Shaping a nanobody against a DUF7718 domain

A tryptophan on a helix stood out in the site examined on this target, a DUF7718 domain-containing protein from Natrialbaceae. Around it lay a cluster of aspartates, a loop, and a strand bearing an arginine and a phenylalanine. Every structure and binding effect described here was predicted by computation, and none was measured.

Target sequence: MKRSFELSEYAGRPYHLVIRGEPDLTDPDEFAVTVYYNDPERGSSIPVARIDTDHGQSHLDKLFLEDAPKEWMDIDLWDAVDYLIDHHPEYARKHRDLTER

Starting nanobody (VHH): QVQLVESGGGLAKPGGSLRLSCVATGTIYSIYLMGWYRQAPGKDRELVAEIIIGGVKNYADSVKGRFTISRDDAKNAVYLQMSDLKSEDTAVYYCNIIFREVVGGTTRNYEYWGQGTRVTVSS

The predicted pose of the binder on its target:
């Protein structure tokens, strides 16, 4: 099951949140929550951060950093949603500082 | 133990307005997602609008610009302001929530649905 939301813009760039959970979004066995933006020049979606259950435990990937280690978390889907909404302005800012200068 | 009370449906003319309300009562720690779905006769239930914790909203394309969702966390309520109503908006509208309950140190999430409120848009 999948849901998508528009987050607030950062520096004129709209960010999006996509939520995936199986079998559903209430208390899923497996989930992924991704913050991304669309790059119209590349025609592609660029992920900035993700929390997912791959590899048997929830973890945060800071995809705006090169080679960042996984940050292991004890977090369910909806706490992961709240976490990424709260932190996305920081992640968007850091990503822009690293790539668009 | 959790109940959803929907109100505000009824009859409207094309171009008119209605405001739907849904209030959740019971033992609720927090509400993560609140939304409105609708089902017209002979059609599948479809998402109309939803709002998650933090105030982030999503709308079906068919209602974008005409409907506004909002939430009041102090009242555990969600509202749907419907404007510029059209005949294709005729349906039963259902409130939906995903919420957290904490019992004895155990955290669980639940999904609840309202009984529905009818909206009819006709000349």

Residues are numbered sequentially along each chain, without an antibody numbering scheme. In the starting model, the binder's CDR1 loop met target Trp78 and Asp79, while CDR2 reached from target Arg3 and Phe5 across to the helix. CDR3 touched the target's Leu25 to Asp27 loop as well as its Asp76, Trp78 and Asp79. In each round, a script mutated the baseline, meaning the best binder so far.

1. The mutation p.Tyr32Phe removed the hydroxyl from a CDR1 tyrosine that lay against target Trp78 and hydrogen-bonded to target Asp79. The variant outperformed the starting design in silico and became the baseline. Phe32 kept the tryptophan contact without the hydrogen bond, suggesting that the bond had not repaid the cost of stripping water from its polar partners.

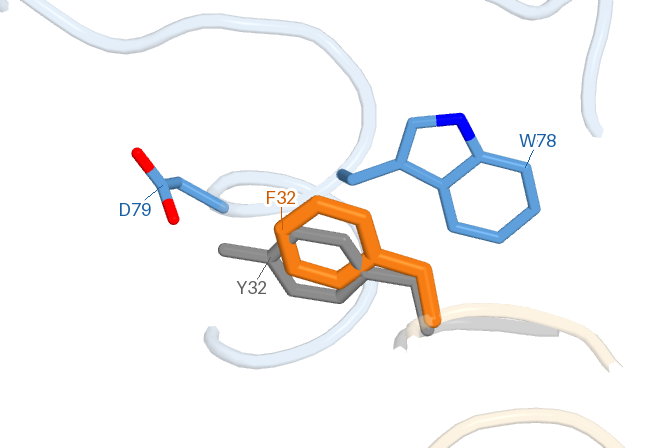
The p.Tyr32Phe site, with the old side chain in gray, the new one in orange, and target Trp78 and Asp79 in blue. Dashes in these pictures mark polar contacts in a single prediction; the text counts only contacts that most of the models share.

2. In CDR3, p.Arg100Leu + p.Arg108Tyr replaced an arginine that formed salt bridges with target Asp76 and Asp79, and another that only grazed target Asp27. This pair underperformed the baseline by a wide margin in silico. No reliable bound arrangement emerged. Losing a positive charge beside the aspartates was a plausible cause, although the mutations were not tested separately.

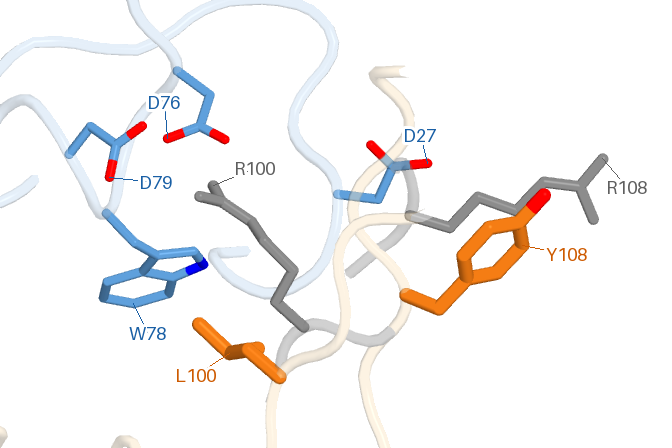
The mutations p.Arg100Leu + p.Arg108Tyr with target Asp27, Asp76, Trp78 and Asp79.

3. Next, p.Ile52Val + p.Ile98Gln altered a CDR2 isoleucine touching target Phe5, Trp78 and Ile85, and a CDR3 isoleucine touching target Leu25 and Trp78. In silico, the design underperformed heavily. Val52 retained only target Phe5, and Gln98 only target Trp78. Neighbouring contacts rearranged, apparently without making up for the thinner hydrophobic packing.

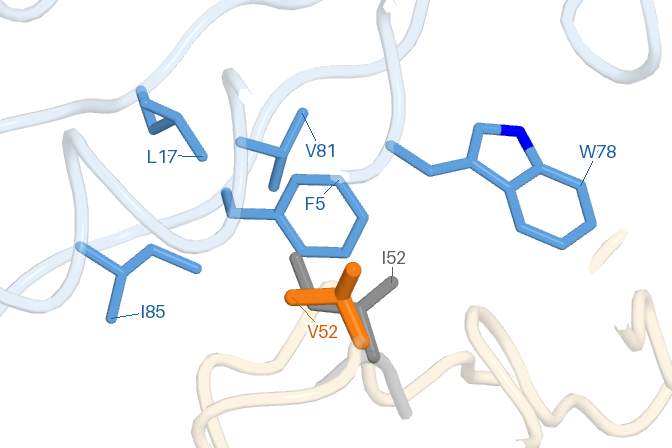
The p.Ile52Val site among target Phe5, Leu17, Trp78, Val81 and Ile85.

4. The pair p.Ser30Arg + p.Glu50Leu changed a CDR1 serine with no lasting target contact and a CDR2 glutamate that rested on target Arg3 and Phe5, forming a salt bridge with the former. It outperformed the baseline in silico, and both mutations were carried forward. Arg30 paired with target Asp82, Leu50 still covered target Arg3 and Phe5, and binder Ile53 reached target Val81. The gain could have come from the new salt bridge, a less polar neighbour for the phenylalanine, or both.

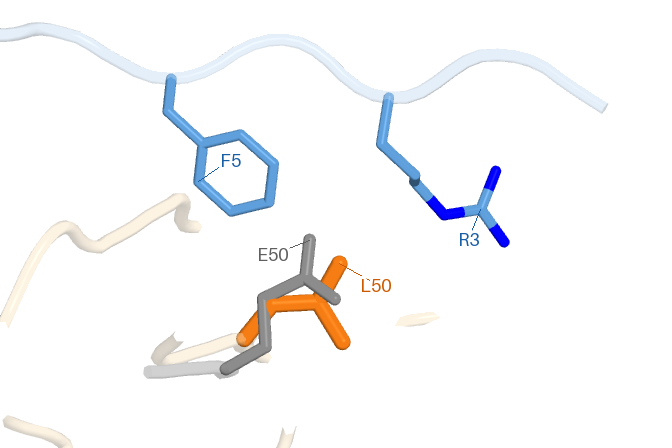
The p.Glu50Leu site beside target Arg3 and Phe5.

5. This round combined p.Ile53Val + p.Asn58Val + p.Asn109Thr. Ile53 had touched target Val81 and Asp82, and Asn58 had met target Phe5 and bonded to the backbone of target Ser4. Asn109 had hydrogen-bonded to target Thr26, Asp27 and Asp76. The combination greatly underperformed in silico. The target's Val81 contact and the bonds to its Ser4, Thr26 and Asp76 disappeared, so the damage may have been spread across the interface.

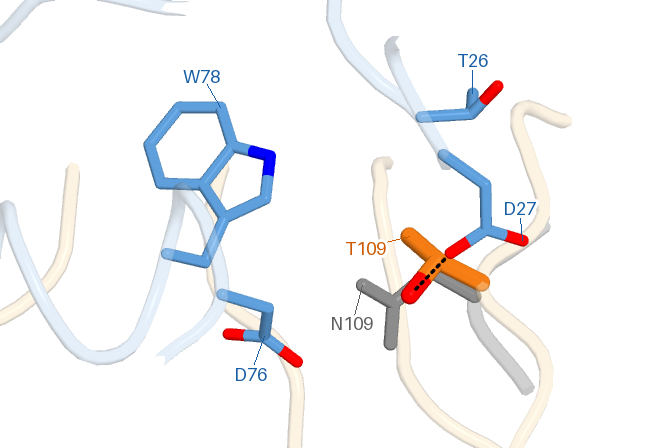
The p.Asn109Thr site with target Thr26, Asp27, Asp76 and Trp78.

6. With p.Leu50Glu + p.Asn109Tyr, the leucine on target Arg3 and Phe5 reverted, and a large ring replaced the asparagine bonded to target Thr26, Asp27 and Asp76. The result underperformed in silico. Glu50 regained its salt bridge, while Tyr109 bonded to target Asp76 and reached target Trp78 but gave up the bonds to target Thr26 and Asp27. Either that loss or the returning charge could have been responsible.

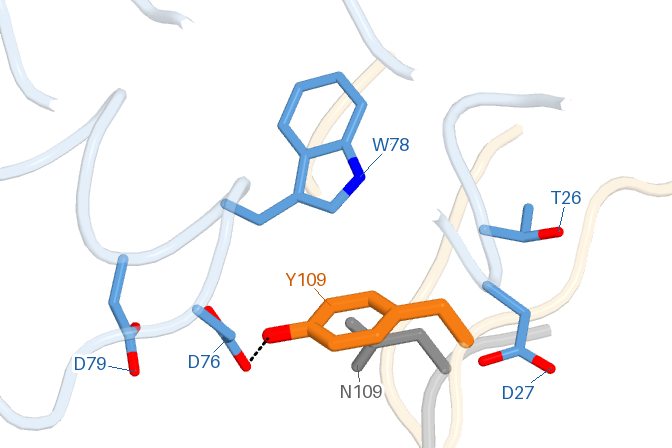
The p.Asn109Tyr site with target Thr26, Asp27, Asp76, Trp78 and Asp79.

7. On its own, p.Phe32Ile exchanged the ring lying against target Trp78 for a branched aliphatic side chain. It underperformed the baseline severely in silico. Ile32 still touched the tryptophan, but binder Ile98 lost target Leu25 and Trp78, and binder Asn109 lost its bond to target Asp76. Hydrophobicity alone therefore seemed insufficient: a flat ring probably fitted the indole in a way that also kept CDR3 seated.

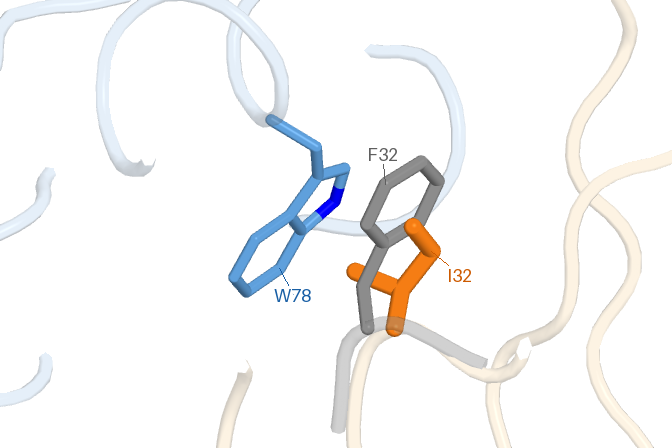
The p.Phe32Ile site next to target Trp78.

8. The mutations p.Phe32Tyr + p.Ile52Val restored the hydroxyl on the ring facing target Trp78 and shortened the isoleucine touching target Phe5 and Trp78. In silico, this variant underperformed. Tyr32 bonded to target Asp79 again, whereas Val52 no longer reached the tryptophan. The result agreed with rounds 1 and 3, and each mutation may have contributed.

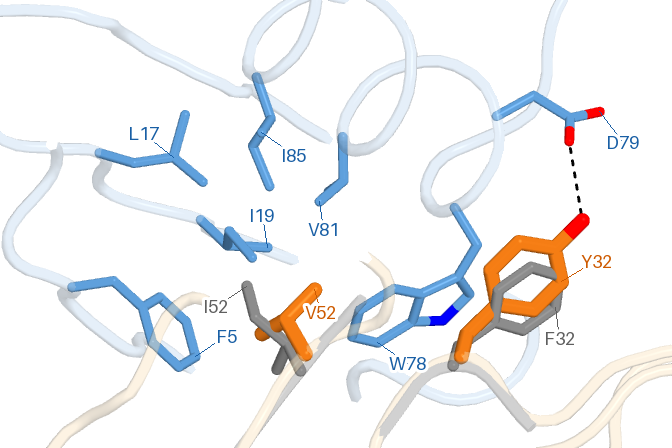
The mutations p.Phe32Tyr + p.Ile52Val with target residues including Phe5, Trp78 and Asp79.

9. The mutation p.Phe32Gly removed the whole side chain from a position resting on target Trp78. The design underperformed by a large margin in silico. Gly32 scarcely met the tryptophan, and binder Ile53 lost target Val81. Lost ring packing was the simplest explanation, perhaps compounded by the flexibility that glycine gives a loop.

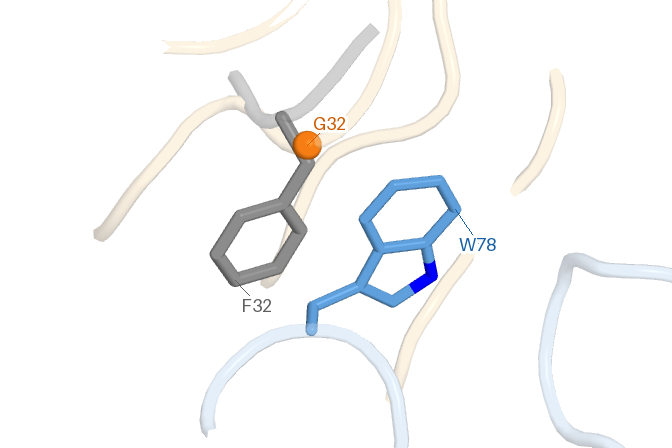
The p.Phe32Gly site next to target Trp78.

10. In p.Arg30His + p.Phe32Ile + p.Ile53Tyr, the outgoing residues were the salt-bridge partner of target Asp82, the ring on target Trp78, and the isoleucine against target Val81 and Asp82. The set strongly underperformed in silico. His30 made no persistent contact, Tyr53 kept only target Asp82, and although Ile32 met the tryptophan, binder Ile98 again lost target Leu25 and Trp78. Since p.Phe32Ile had been very costly alone, little could be inferred about its companions.

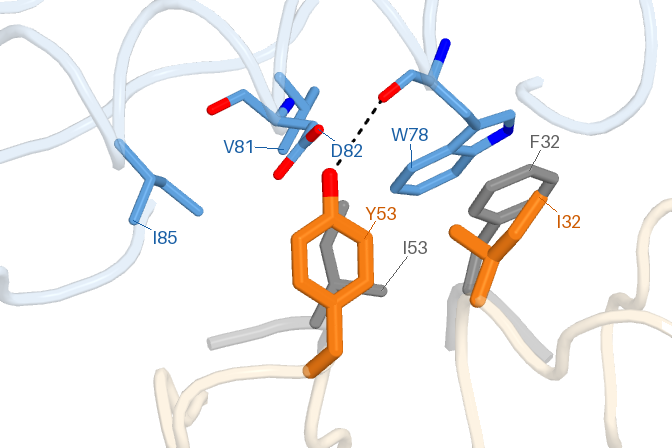
The mutations p.Phe32Ile + p.Ile53Tyr with target Trp78, Val81, Asp82 and Ile85.

11. Adjacent CDR2 residues each lost a carbon in p.Ile52Val + p.Ile53Val. The first had touched target Phe5 and Trp78, the second target Val81 and Asp82. The trimmed design underperformed in silico. Val52 held only the phenylalanine, and Val53 merely brushed target Asp82 and Ile85, suggesting that the valines were too short to fill the space against the helix.

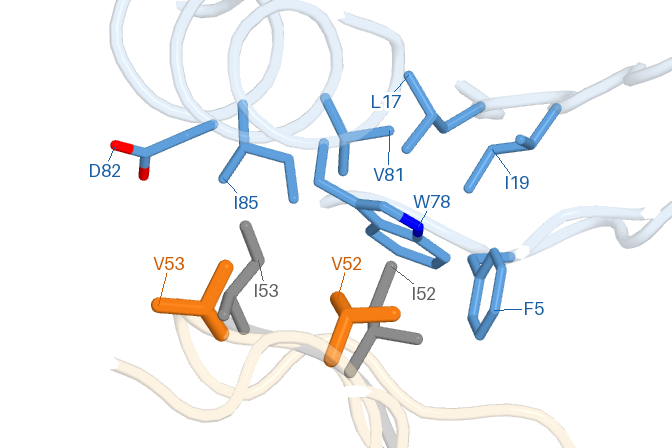
The mutations p.Ile52Val + p.Ile53Val with target residues including Phe5, Trp78, Val81, Asp82 and Ile85.

12. The set p.Leu33Met + p.Asn109His + p.Tyr110Leu replaced a leucine on target Trp78, the asparagine bonded to target Thr26, Asp27 and Asp76, and a tyrosine skimming target Thr26. It outperformed in silico and became the new baseline. Met33 and Leu110 made much the same contacts as their predecessors. His109 kept the bonds to target Asp27, lost the others, and added packing against target Trp78. Elsewhere, binder Lys57 gained a backbone-to-backbone hydrogen bond with target Glu6. Histidine may have helped by combining a ring with hydrogen bonding, but its share was not isolated.

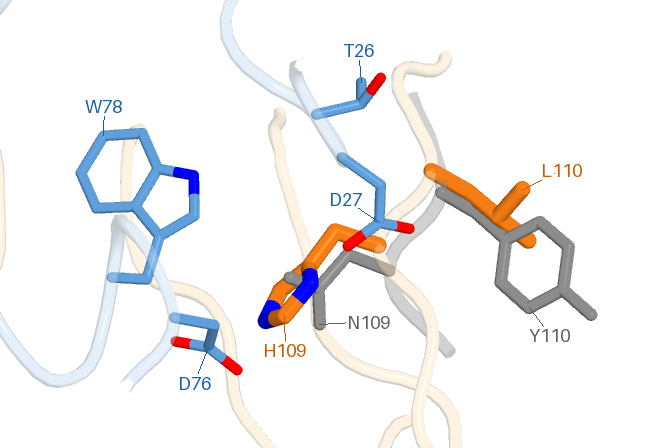
The mutations p.Asn109His + p.Tyr110Leu with target Thr26, Asp27, Asp76 and Trp78.

13. In CDR2, p.Val56Arg + p.Asn58Pro changed a valine nestled against target Phe5, Leu7 and Ile85, and an asparagine that lay along target Ser4 and Phe5, bonded to the serine's backbone. The pair underperformed in silico. The binder shifted: Arg56 met target Leu7 and Ser8, Pro58 lacked the backbone bond, and binder Tyr37 and Leu50 lost their hold on the strand. New salt bridges to target Arg3 and Glu6 apparently could not replace the earlier fit.

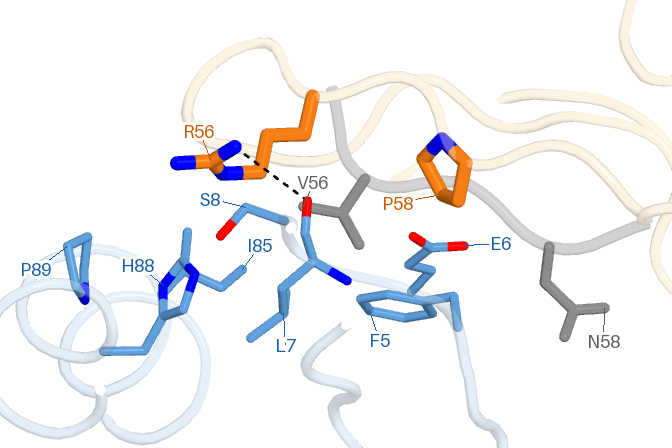
The mutations p.Val56Arg + p.Asn58Pro with target residues including Phe5, Glu6, Leu7, Ser8 and Ile85.

14. The mutations p.Ile52Leu + p.His109Asp affected the isoleucine on target Phe5, Trp78 and Ile85, and the histidine on target Thr26, Asp27 and Trp78. In silico, they underperformed the baseline. Leu52 retained only target Phe5, and binder Ile53 lost its helix contacts. Asp109 touched target Thr26 but sat close to target Asp76. Altered branching and repulsion between like charges were both plausible penalties.

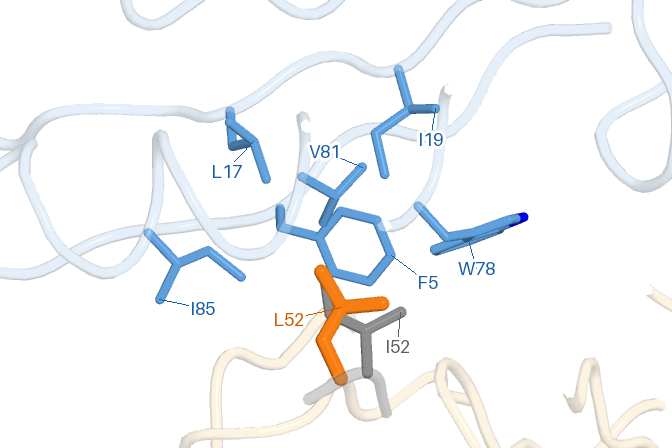
The p.Ile52Leu site among target residues including Phe5, Trp78 and Ile85.

15. With p.His109Phe + p.Leu110Lys, a nonpolar ring replaced the histidine bonded to target Asp27, and lysine replaced a leucine in glancing contact with target Thr26. This design underperformed sharply in silico. Phe109 packed broadly but made no hydrogen bonds, Lys110 stayed peripheral, and binder Lys57 lost its backbone bond to target Glu6. Packing at position 109 may have been a poor substitute for polar bonds, though the lysine could also have mattered.

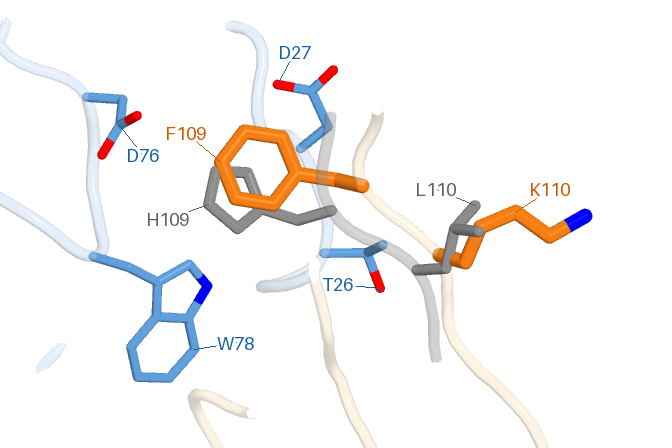
The mutations p.His109Phe + p.Leu110Lys with target Thr26, Asp27, Asp76 and Trp78.

16. The mutation p.Glu111Asn put a neutral amide in place of a CDR3 glutamate that hardly reached target Thr26. The variant roughly matched the baseline in silico and was not retained. Asn111 packed against that threonine and hydrogen-bonded to it, but binder Val56 lost target Ile85 and binder Lys57 lost its backbone bond. Gains and losses may have cancelled.

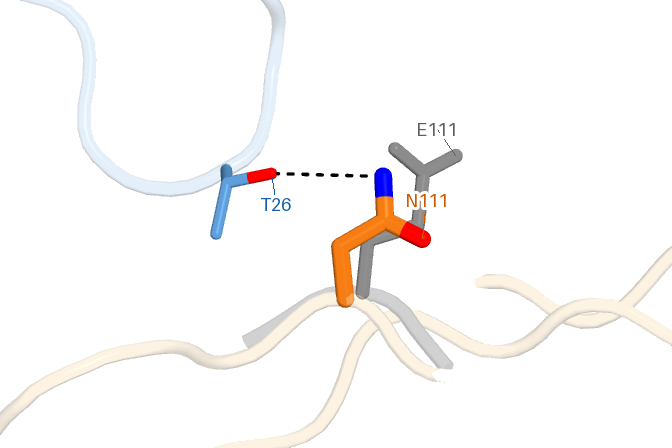
The p.Glu111Asn site beside target Thr26.

17. The mutation p.Ile52Lys introduced a charge where isoleucine had contacted target Phe5, Trp78 and Ile85. In silico, the variant underperformed by a wide margin. Its complex could not be modelled with confidence, so no new contacts could be assigned. This hydrophobic patch probably offered nothing to compensate for burying a charged amine.

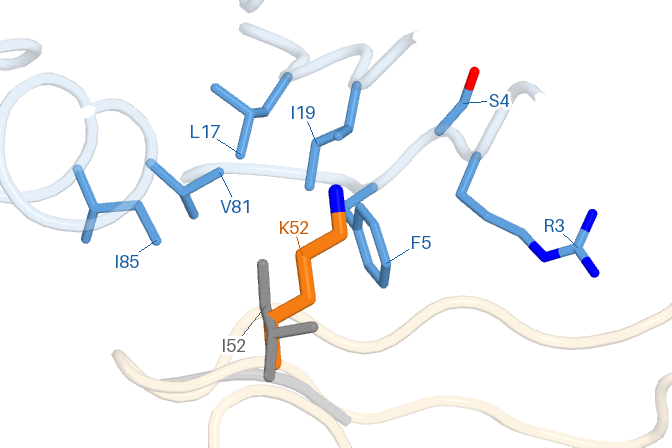
The p.Ile52Lys variant laid onto the baseline's pose, with target residues including Phe5, Val81 and Ile85.

18. The pair p.Leu50Phe + p.Arg100Asn enlarged the leucine on target Arg3 and Phe5 and replaced the arginine bridging target Asp76 and Asp79. It greatly underperformed in silico. Phe50 only grazed target Phe5, and Asn100 found no stable partner. As in round 2, the lost salt bridges were a likely cause, although a poorly fitting ring at position 50 could have contributed.

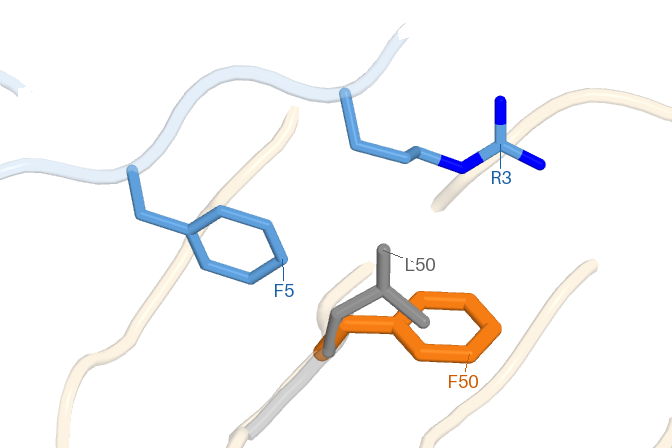
The p.Leu50Phe site beside target Arg3 and Phe5.

The best design was the baseline from round 12, carrying p.Ser30Arg + p.Tyr32Phe + p.Leu33Met + p.Glu50Leu + p.Asn109His + p.Tyr110Leu. It far outperformed the starting nanobody in silico, and its interface was predicted with confidence.

Final sequence: QVQLVESGGGLAKPGGSLRLSCVATGTIYRIFMMGWYRQAPGKDRELVALIIIGGVKNYADSVKGRFTISRDDAKNAVYLQMSDLKSEDTAVYYCNIIFREVVGGTTRHLEYWGQGTRVTVSS

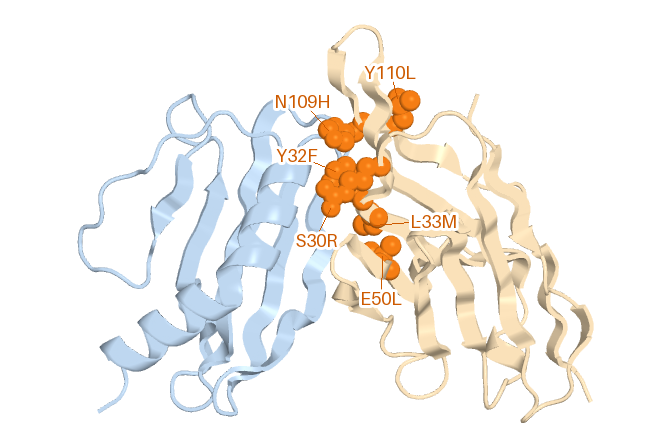
The whole final complex, with the target in pale blue, the binder in pale orange, and side chains that differ from the start as orange spheres.

The predictions favored a closely fitted hydrophobic cover for target Trp78 and Phe5. Single mutations gave the clearest evidence: phenylalanine was preferred to tyrosine, isoleucine and glycine at binder position 32, and isoleucine to lysine at 52. Combined mutations also pointed to keeping isoleucine at 52, 53 and 98. Binder Met33, Leu50 and Val56 completed this surface.

Around it, the favored designs offered positive charge to the aspartates, with binder Arg30 facing target Asp82 and binder Arg100 facing target Asp76 and Asp79. Binder His109 supplied a polar ring beside target Asp27, while binder Tyr37, Lys57 and Asn58 hydrogen-bonded along the target's strand. None of these polar roles was tested alone. The predictions argued most directly against losing the ring at binder position 32 or placing lysine at 52. More tentatively, they argued against shortening the interface isoleucines, removing Arg100, disturbing the strand contacts at 56 and 58, or putting an acidic or purely nonpolar side chain at 109.